# Mutating a minibinder against a MoaD/ThiS family protein

The target is a MoaD/ThiS family protein from Tissierellia.

Target sequence: MIKTKVRFASYLQEITGAWEEAWQISDGSNIYELIDKLIACYGKKLEDAIYGEDGEQRPGLRILLNGRDIRFLDDEKLVLSNGDIVLILPVLAGG

Starting binder: SAEREAFIRRFNELSRRFREAARRGDAKAASRLAFDLTVLRANYIARNPEDEGLGQDELDRLFQILRALEAAQ

The predicted pose of the binder on its target:
Amino acid sequence: MIKTKVRFASYLQEITGAWEEAWQISDGSNIYELIDKLIACYGKKLEDAIYGEDGEQRPGLRILLNGRDIRFLDDEKLVLSNGDIVLILPVLAGG
Amino acid sequence: SAEREAFIRRFNELSRRFREAARRGDAKAASRLAFDLTVLRANYIARNPEDEGLGQDELDRLFQILRALEAAQ
Repeated sequence: MIKTKVRFASYLQEITGAWEEAWQISDGSNIYELIDKLIACYGKKLEDAIYGEDGEQRPGLRILLNGRDIRFLDDEKLVLSNGDIVLILPVLAGG
Repeated sequence: SAEREAFIRRFNELSRRFREAARRGDAKAASRLAFDLTVLRANYIARNPEDEGLGQDELDRLFQILRALEAAQ
């Protein structure tokens, strides 16, 4: 098991009731497996905040791993390590 | 540009405060500042995507420091 911290910004805190939570997850898990667990815990409100109707991450949502946007990380770097810090936040709508 | 310069000034100020908190072992203050820095940068980059790399190296270093600080708690 590894321990991660998940932080929620802006209106996401109203869905989760907290700005930061500790999460345990199996060794070898990637960030998308963590997001699945978060959605299982918080339900459709969180799912809808992250994903559009097409199942793709909303363009105004950022998922950061230790301060890096996961869009720019290679697949092997998406595997979580003990002590990792994940931030999920909305930004101003882009194009 | 004026927006870019304002971002750099604010980012550097918060980074300085982070490093001061980390030096005194204040993990809670350092954690809040890292969060604020990340949000500040994410919003700036959303408005200025051509600057995607700006501030990233410093943020990487601050998260390394934060993780070490929290591990020592």

All structures and binding effects here are computed, not measured.

## 1. Glu52Pro

With Glu52Pro, binding is expected to stay about level with the parent, meaning the best design so far. The binder's loop residue Glu52 rests against target Phe72, while proline finds no lasting partner. That contact seems to be worth little, and the parent stays as it is.

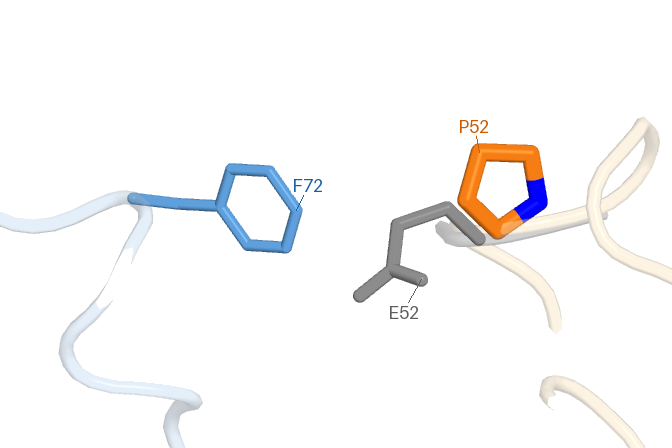
Glu52Pro beside target Phe72, with the old side chain gray, the new one orange and target residues blue. In every panel, a dashed line is a polar contact in that particular model; only those that persist from model to model count as bonds in the text.

## 2. Phe63Leu

Grafting Phe63Leu onto the parent greatly loosens its predicted grip. From helix 3, the phenyl ring covers target Asn66, Gly67 and Ile85, but leucine reaches only Asn66. Binder contacts with target Leu64 and Val91 also disappear, as does a hydrogen bond from binder Gln56 to the target's Gly67 backbone. The ring may therefore help seat both contacting helices.

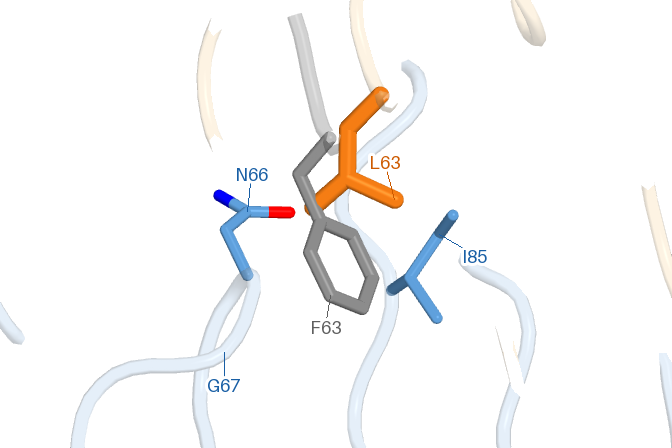
Phe63Leu with target Asn66, Gly67 and Ile85.

## 3. Ser31His

Against the parent, Ser31His is predicted to lose heavily on binding. Ser31, on binder helix 2, hydrogen-bonds to Arg7 on a target strand. The mutant cannot be placed reliably on the target, so crowding by the larger histidine is only a guess.

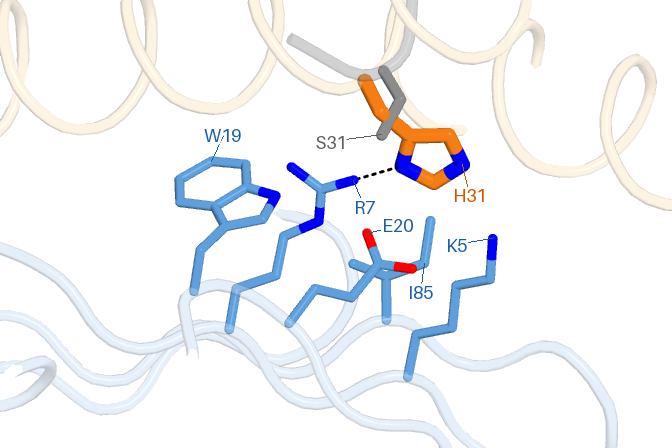
Ser31His near target Lys5, Arg7, Trp19 and Glu20.

## 4. Phe35Leu

Phe35Leu weakens predicted affinity. On binder helix 2, Phe35 lies against target Arg7, Ala9, Trp19 and Leu87. Leucine keeps only Ala9 and Leu87, and binder Leu59 comes away from target Gly67. Giving up the target's Arg7 and Trp19 with nothing in return plausibly explains the drop.

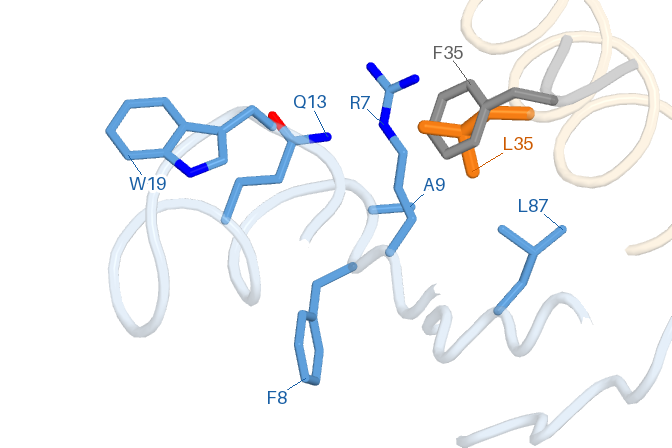
Phe35Leu among target Arg7, Ala9, Trp19 and Leu87.

## 5. Ala2Pro

Once Ala2Pro is in place, binding is expected to roughly match the parent's. Neither residue makes a steady target contact from this spot at the start of helix 1, which fits the outcome. The mutation is not kept.

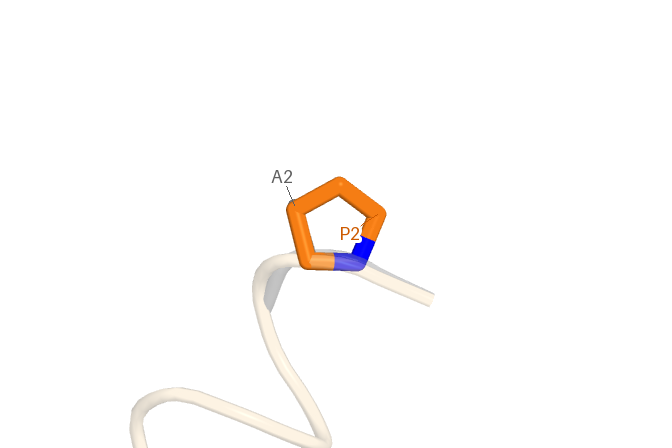
Ala2Pro, with no target residue close enough to draw.

## 6. Asn43Phe

Putting Asn43Phe into the parent sharply loosens its modelled hold. Asn43, on binder helix 2, only grazes target Pro90, Val91 and Leu92. Phenylalanine settles against Val91, while binder Arg67 loses its hydrogen bond to the target's Gly83 backbone. A rigid, nonpolar ring may suit this loop poorly, though the contacts hardly explain so large a loss.

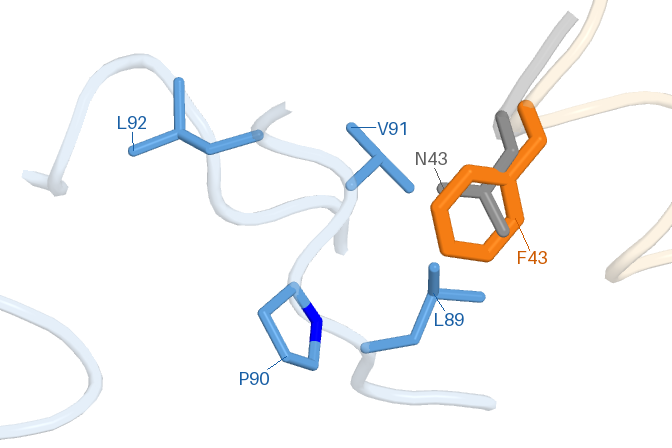
Asn43Phe beside target Leu89, Pro90, Val91 and Leu92.

## 7. Leu59Lys

Leu59Lys falls far behind the parent in computed binding. Leu59, on binder helix 3, sits against target Gly67. Lysine hydrogen-bonds to that glycine's backbone instead, and binder Gln56 loses its own bond there. The mutant apparently gives up nonpolar packing just to exchange one hydrogen bond for another.

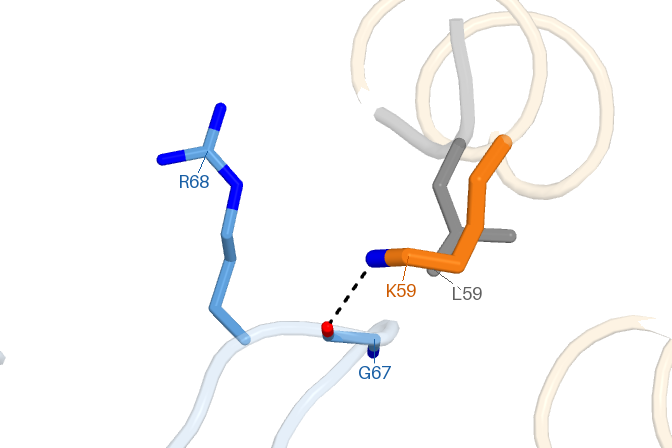
Leu59Lys with target Gly67 and Arg68.

## 8. Phe63Thr

For Phe63Thr, predicted affinity is much weaker. No trustworthy bound arrangement emerges, but a short, branched threonine probably cannot span target Asn66, Gly67 and Ile85 as the ring does.

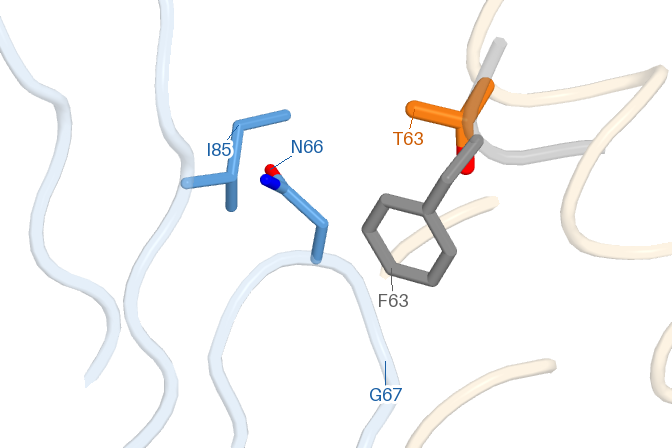
Phe63Thr facing target Asn66, Gly67 and Ile85.

## 9. Phe63Gln

With Phe63Gln, binding is expected to drop far below the parent's. Its placement is also too uncertain to read contacts from. Glutamine has more reach than threonine, so this patch seems to favor a flat aromatic face over length alone.

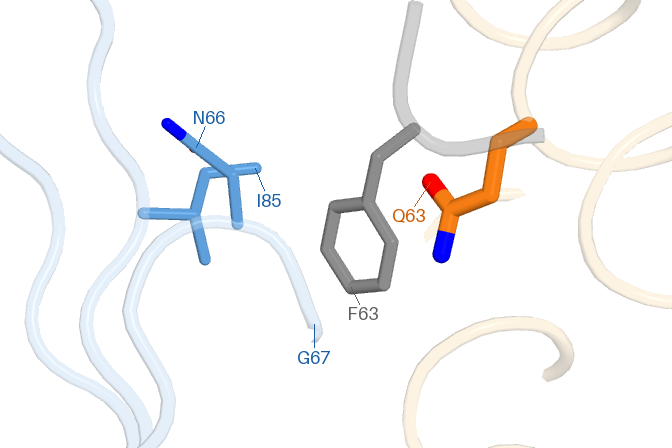
Phe63Gln next to target Asn66, Gly67 and Ile85.

## 10. Thr38Leu

Adding Thr38Leu to the parent leaves its predicted grip much looser. Thr38, on binder helix 2, touches the target's strand residues Leu64 and Leu87. Leucine keeps Leu87 but trades Leu64 for target Gly67, which binder Gln56 and Leu59 both release. The bigger side chain may displace its neighbors, and a new contact between binder Ala42 and target Leu89 does not compensate.

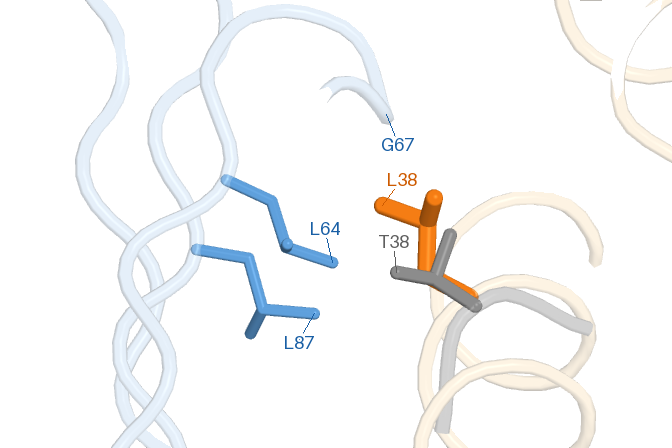
Thr38Leu among target Leu64, Gly67 and Leu87.

## 11. Ala42Phe/Glu70Gln

Against the parent, Ala42Phe/Glu70Gln is predicted to lose by a wide margin. Binder Ala42, on helix 2, just brushes target Leu89 and Val91, while Glu70, on helix 3, forms salt bridges with target Lys5 and Arg7. The mutant yields no dependable complex. Added bulk, lost charge or both could be responsible.

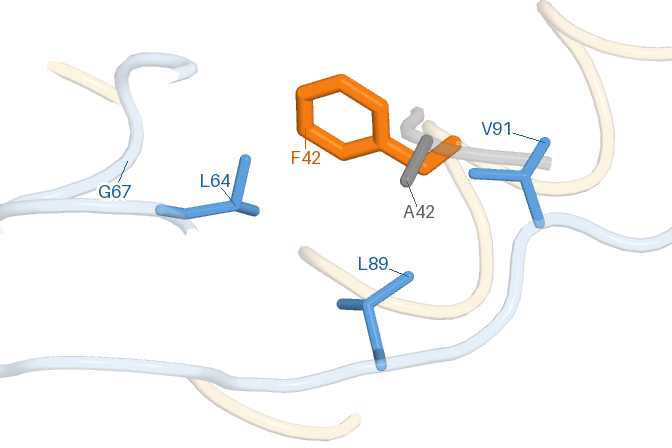
Ala42Phe near target Leu64, Gly67, Leu89 and Val91.

## 12. Ser31Arg/Glu70Asp

Ser31Arg/Glu70Asp greatly weakens computed affinity. Binder Arg31 gains a salt bridge to target Glu20, but gives up the hydrogen bond to target Arg7 and brings positive charge close to target Lys5. The shorter binder Asp70 still pairs with Lys5 but misses Arg7, and binder Gln56 loses its bond to target Gly67. Either mutation could be costly, since each withdraws a partner from the same target arginine.

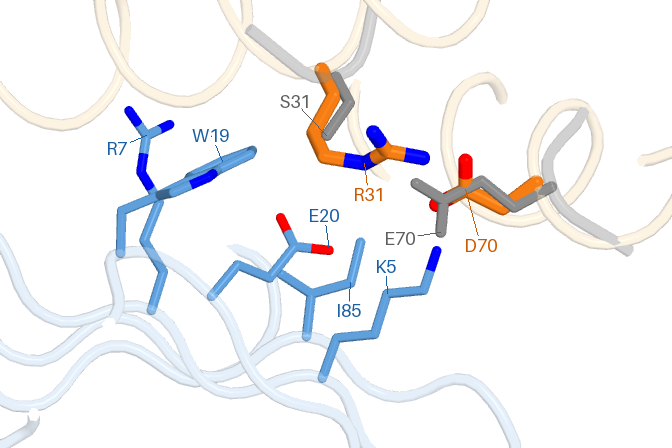
Ser31Arg/Glu70Asp with target Lys5, Arg7 and Glu20.

## 13. Ser31Asp/Asn43Gln

With Ser31Asp/Asn43Gln, binding is expected to increase, and this mutant becomes the parent. Binder Asp31 turns the hydrogen bond with target Arg7 into a salt bridge, despite the nearby negative charge of target Glu20. Binder Gln43, one methylene longer than asparagine, lies against target Val91 and Leu92 and hydrogen-bonds to the Leu92 backbone.

These gains seem to outweigh the losses: binder Phe35 leaves target Ala9, and binder Gln56 leaves target Gly67 and Arg68. Neither mutation is tested alone, so neither can take the credit.

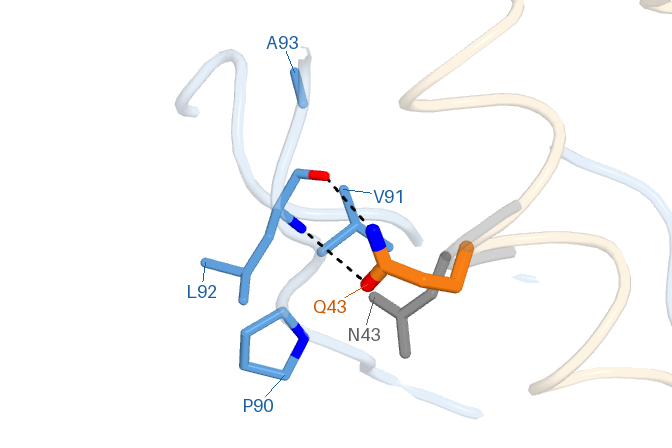
Asn43Gln along target Pro90, Val91, Leu92 and Ala93.

## 14. Phe63Leu

Grafting Phe63Leu onto the new parent loosens its modelled grip. Here the ring contacts target Asn66 and Gly67, and leucine again keeps only Asn66. Elsewhere the binder gains contacts with target Leu89 and Arg68, but its Thr38 leaves target Leu64 and its Leu59 leaves target Gly67. The apparent preference for a ring holds in both backgrounds.

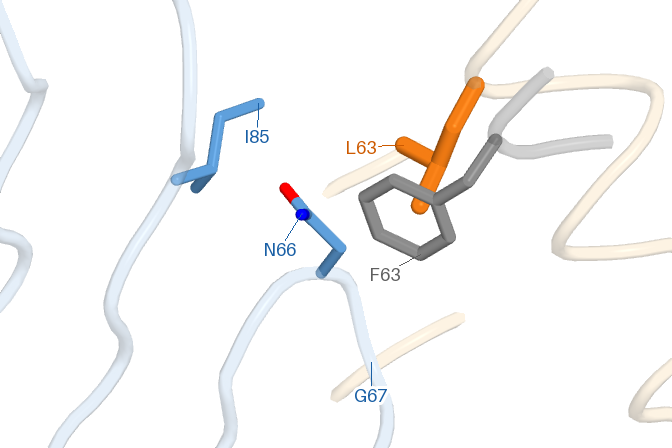
Phe63Leu beside target Asn66, Gly67 and Ile85.

## 15. Phe63Tyr

Phe63Tyr is predicted to beat the parent on binding and is carried forward. Tyrosine keeps the aromatic face against target Asn66 and Gly67 and also reaches target Ile85. The broader coverage may explain the gain, as no hydrogen bond to the target appears for its hydroxyl.

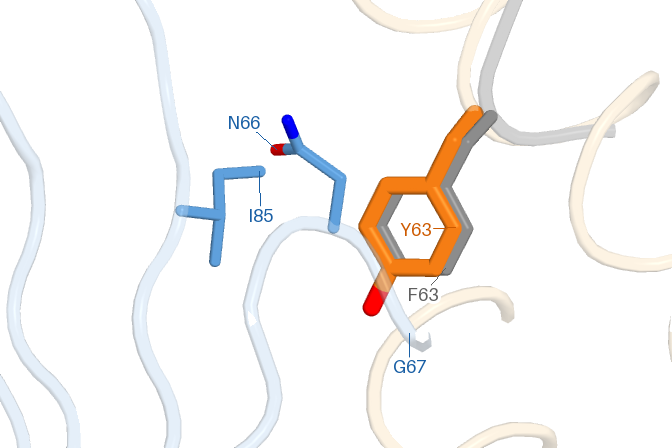
Phe63Tyr with target Asn66, Gly67 and Ile85.

## 16. Phe35Thr

Phe35Thr improves predicted affinity and is kept. In this parent, binder Phe35 touches only target Leu87. Threonine gives that up, hydrogen-bonds to target Arg7 and rests against target Trp19. Leucine lacks those two partners in mutant 4, so engaging them may matter more than size, although the backgrounds differ.

Elsewhere, binder Arg47 meets target Gly94, and binder Asp31 no longer sits close to target Glu20, which may ease repulsion. Binder Tyr63 loses its contact with target Ile85.

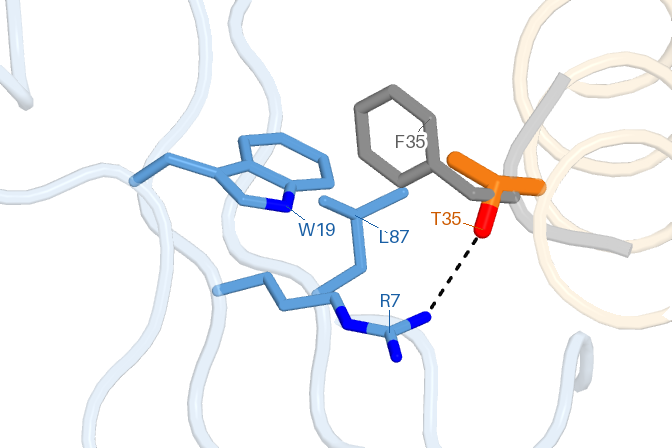
Phe35Thr among target Arg7, Trp19 and Leu87.

## What this target wants

The best design carries Ser31Asp/Phe35Thr/Asn43Gln/Phe63Tyr. It is predicted to bind far better than the starting binder, and its interface is modelled with confidence.

Final binder: SAEREAFIRRFNELSRRFREAARRGDAKAADRLATDLTVLRAQYIARNPEDEGLGQDELDRLYQILRALEAAQ

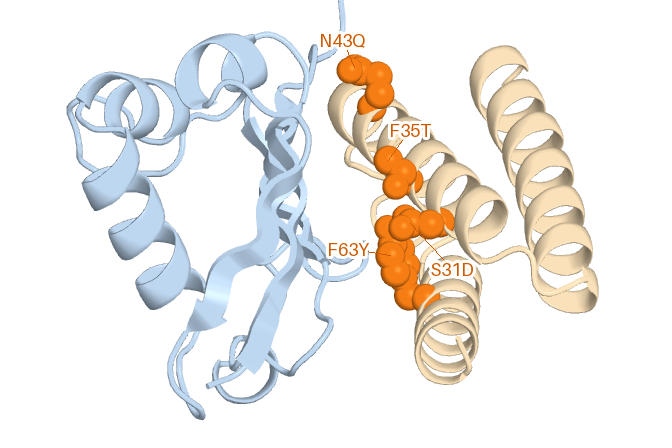
The final complex, with the target pale blue, the binder pale orange and side chains that differ from the start as orange spheres.

On binder helix 2, the predictions favor compact polar partners for target Arg7: Asp31 for a salt bridge and Thr35 for a hydrogen bond. They also favor a flexible Gln43 that reaches the target's Leu92 backbone, though Asp31 and Gln43 are supported only as a pair. Between them, binder Thr38 and Val39 cover target Leu64 and Leu89.

On binder helix 3, they favor an aromatic residue at 63, preferably tyrosine, and a nonpolar Leu59, both against the target loop around Gly67. Binder Asp60, Arg67 and Glu70 form salt bridges with target Arg68, Asp84 and Lys5, respectively, though none is tested alone.

The predictions argue against nonaromatic residues at binder position 63, histidine at 31, leucine at 35 or 38, phenylalanine at 43 and lysine at 59, as well as the pairs Ala42Phe/Glu70Gln and Ser31Arg/Glu70Asp.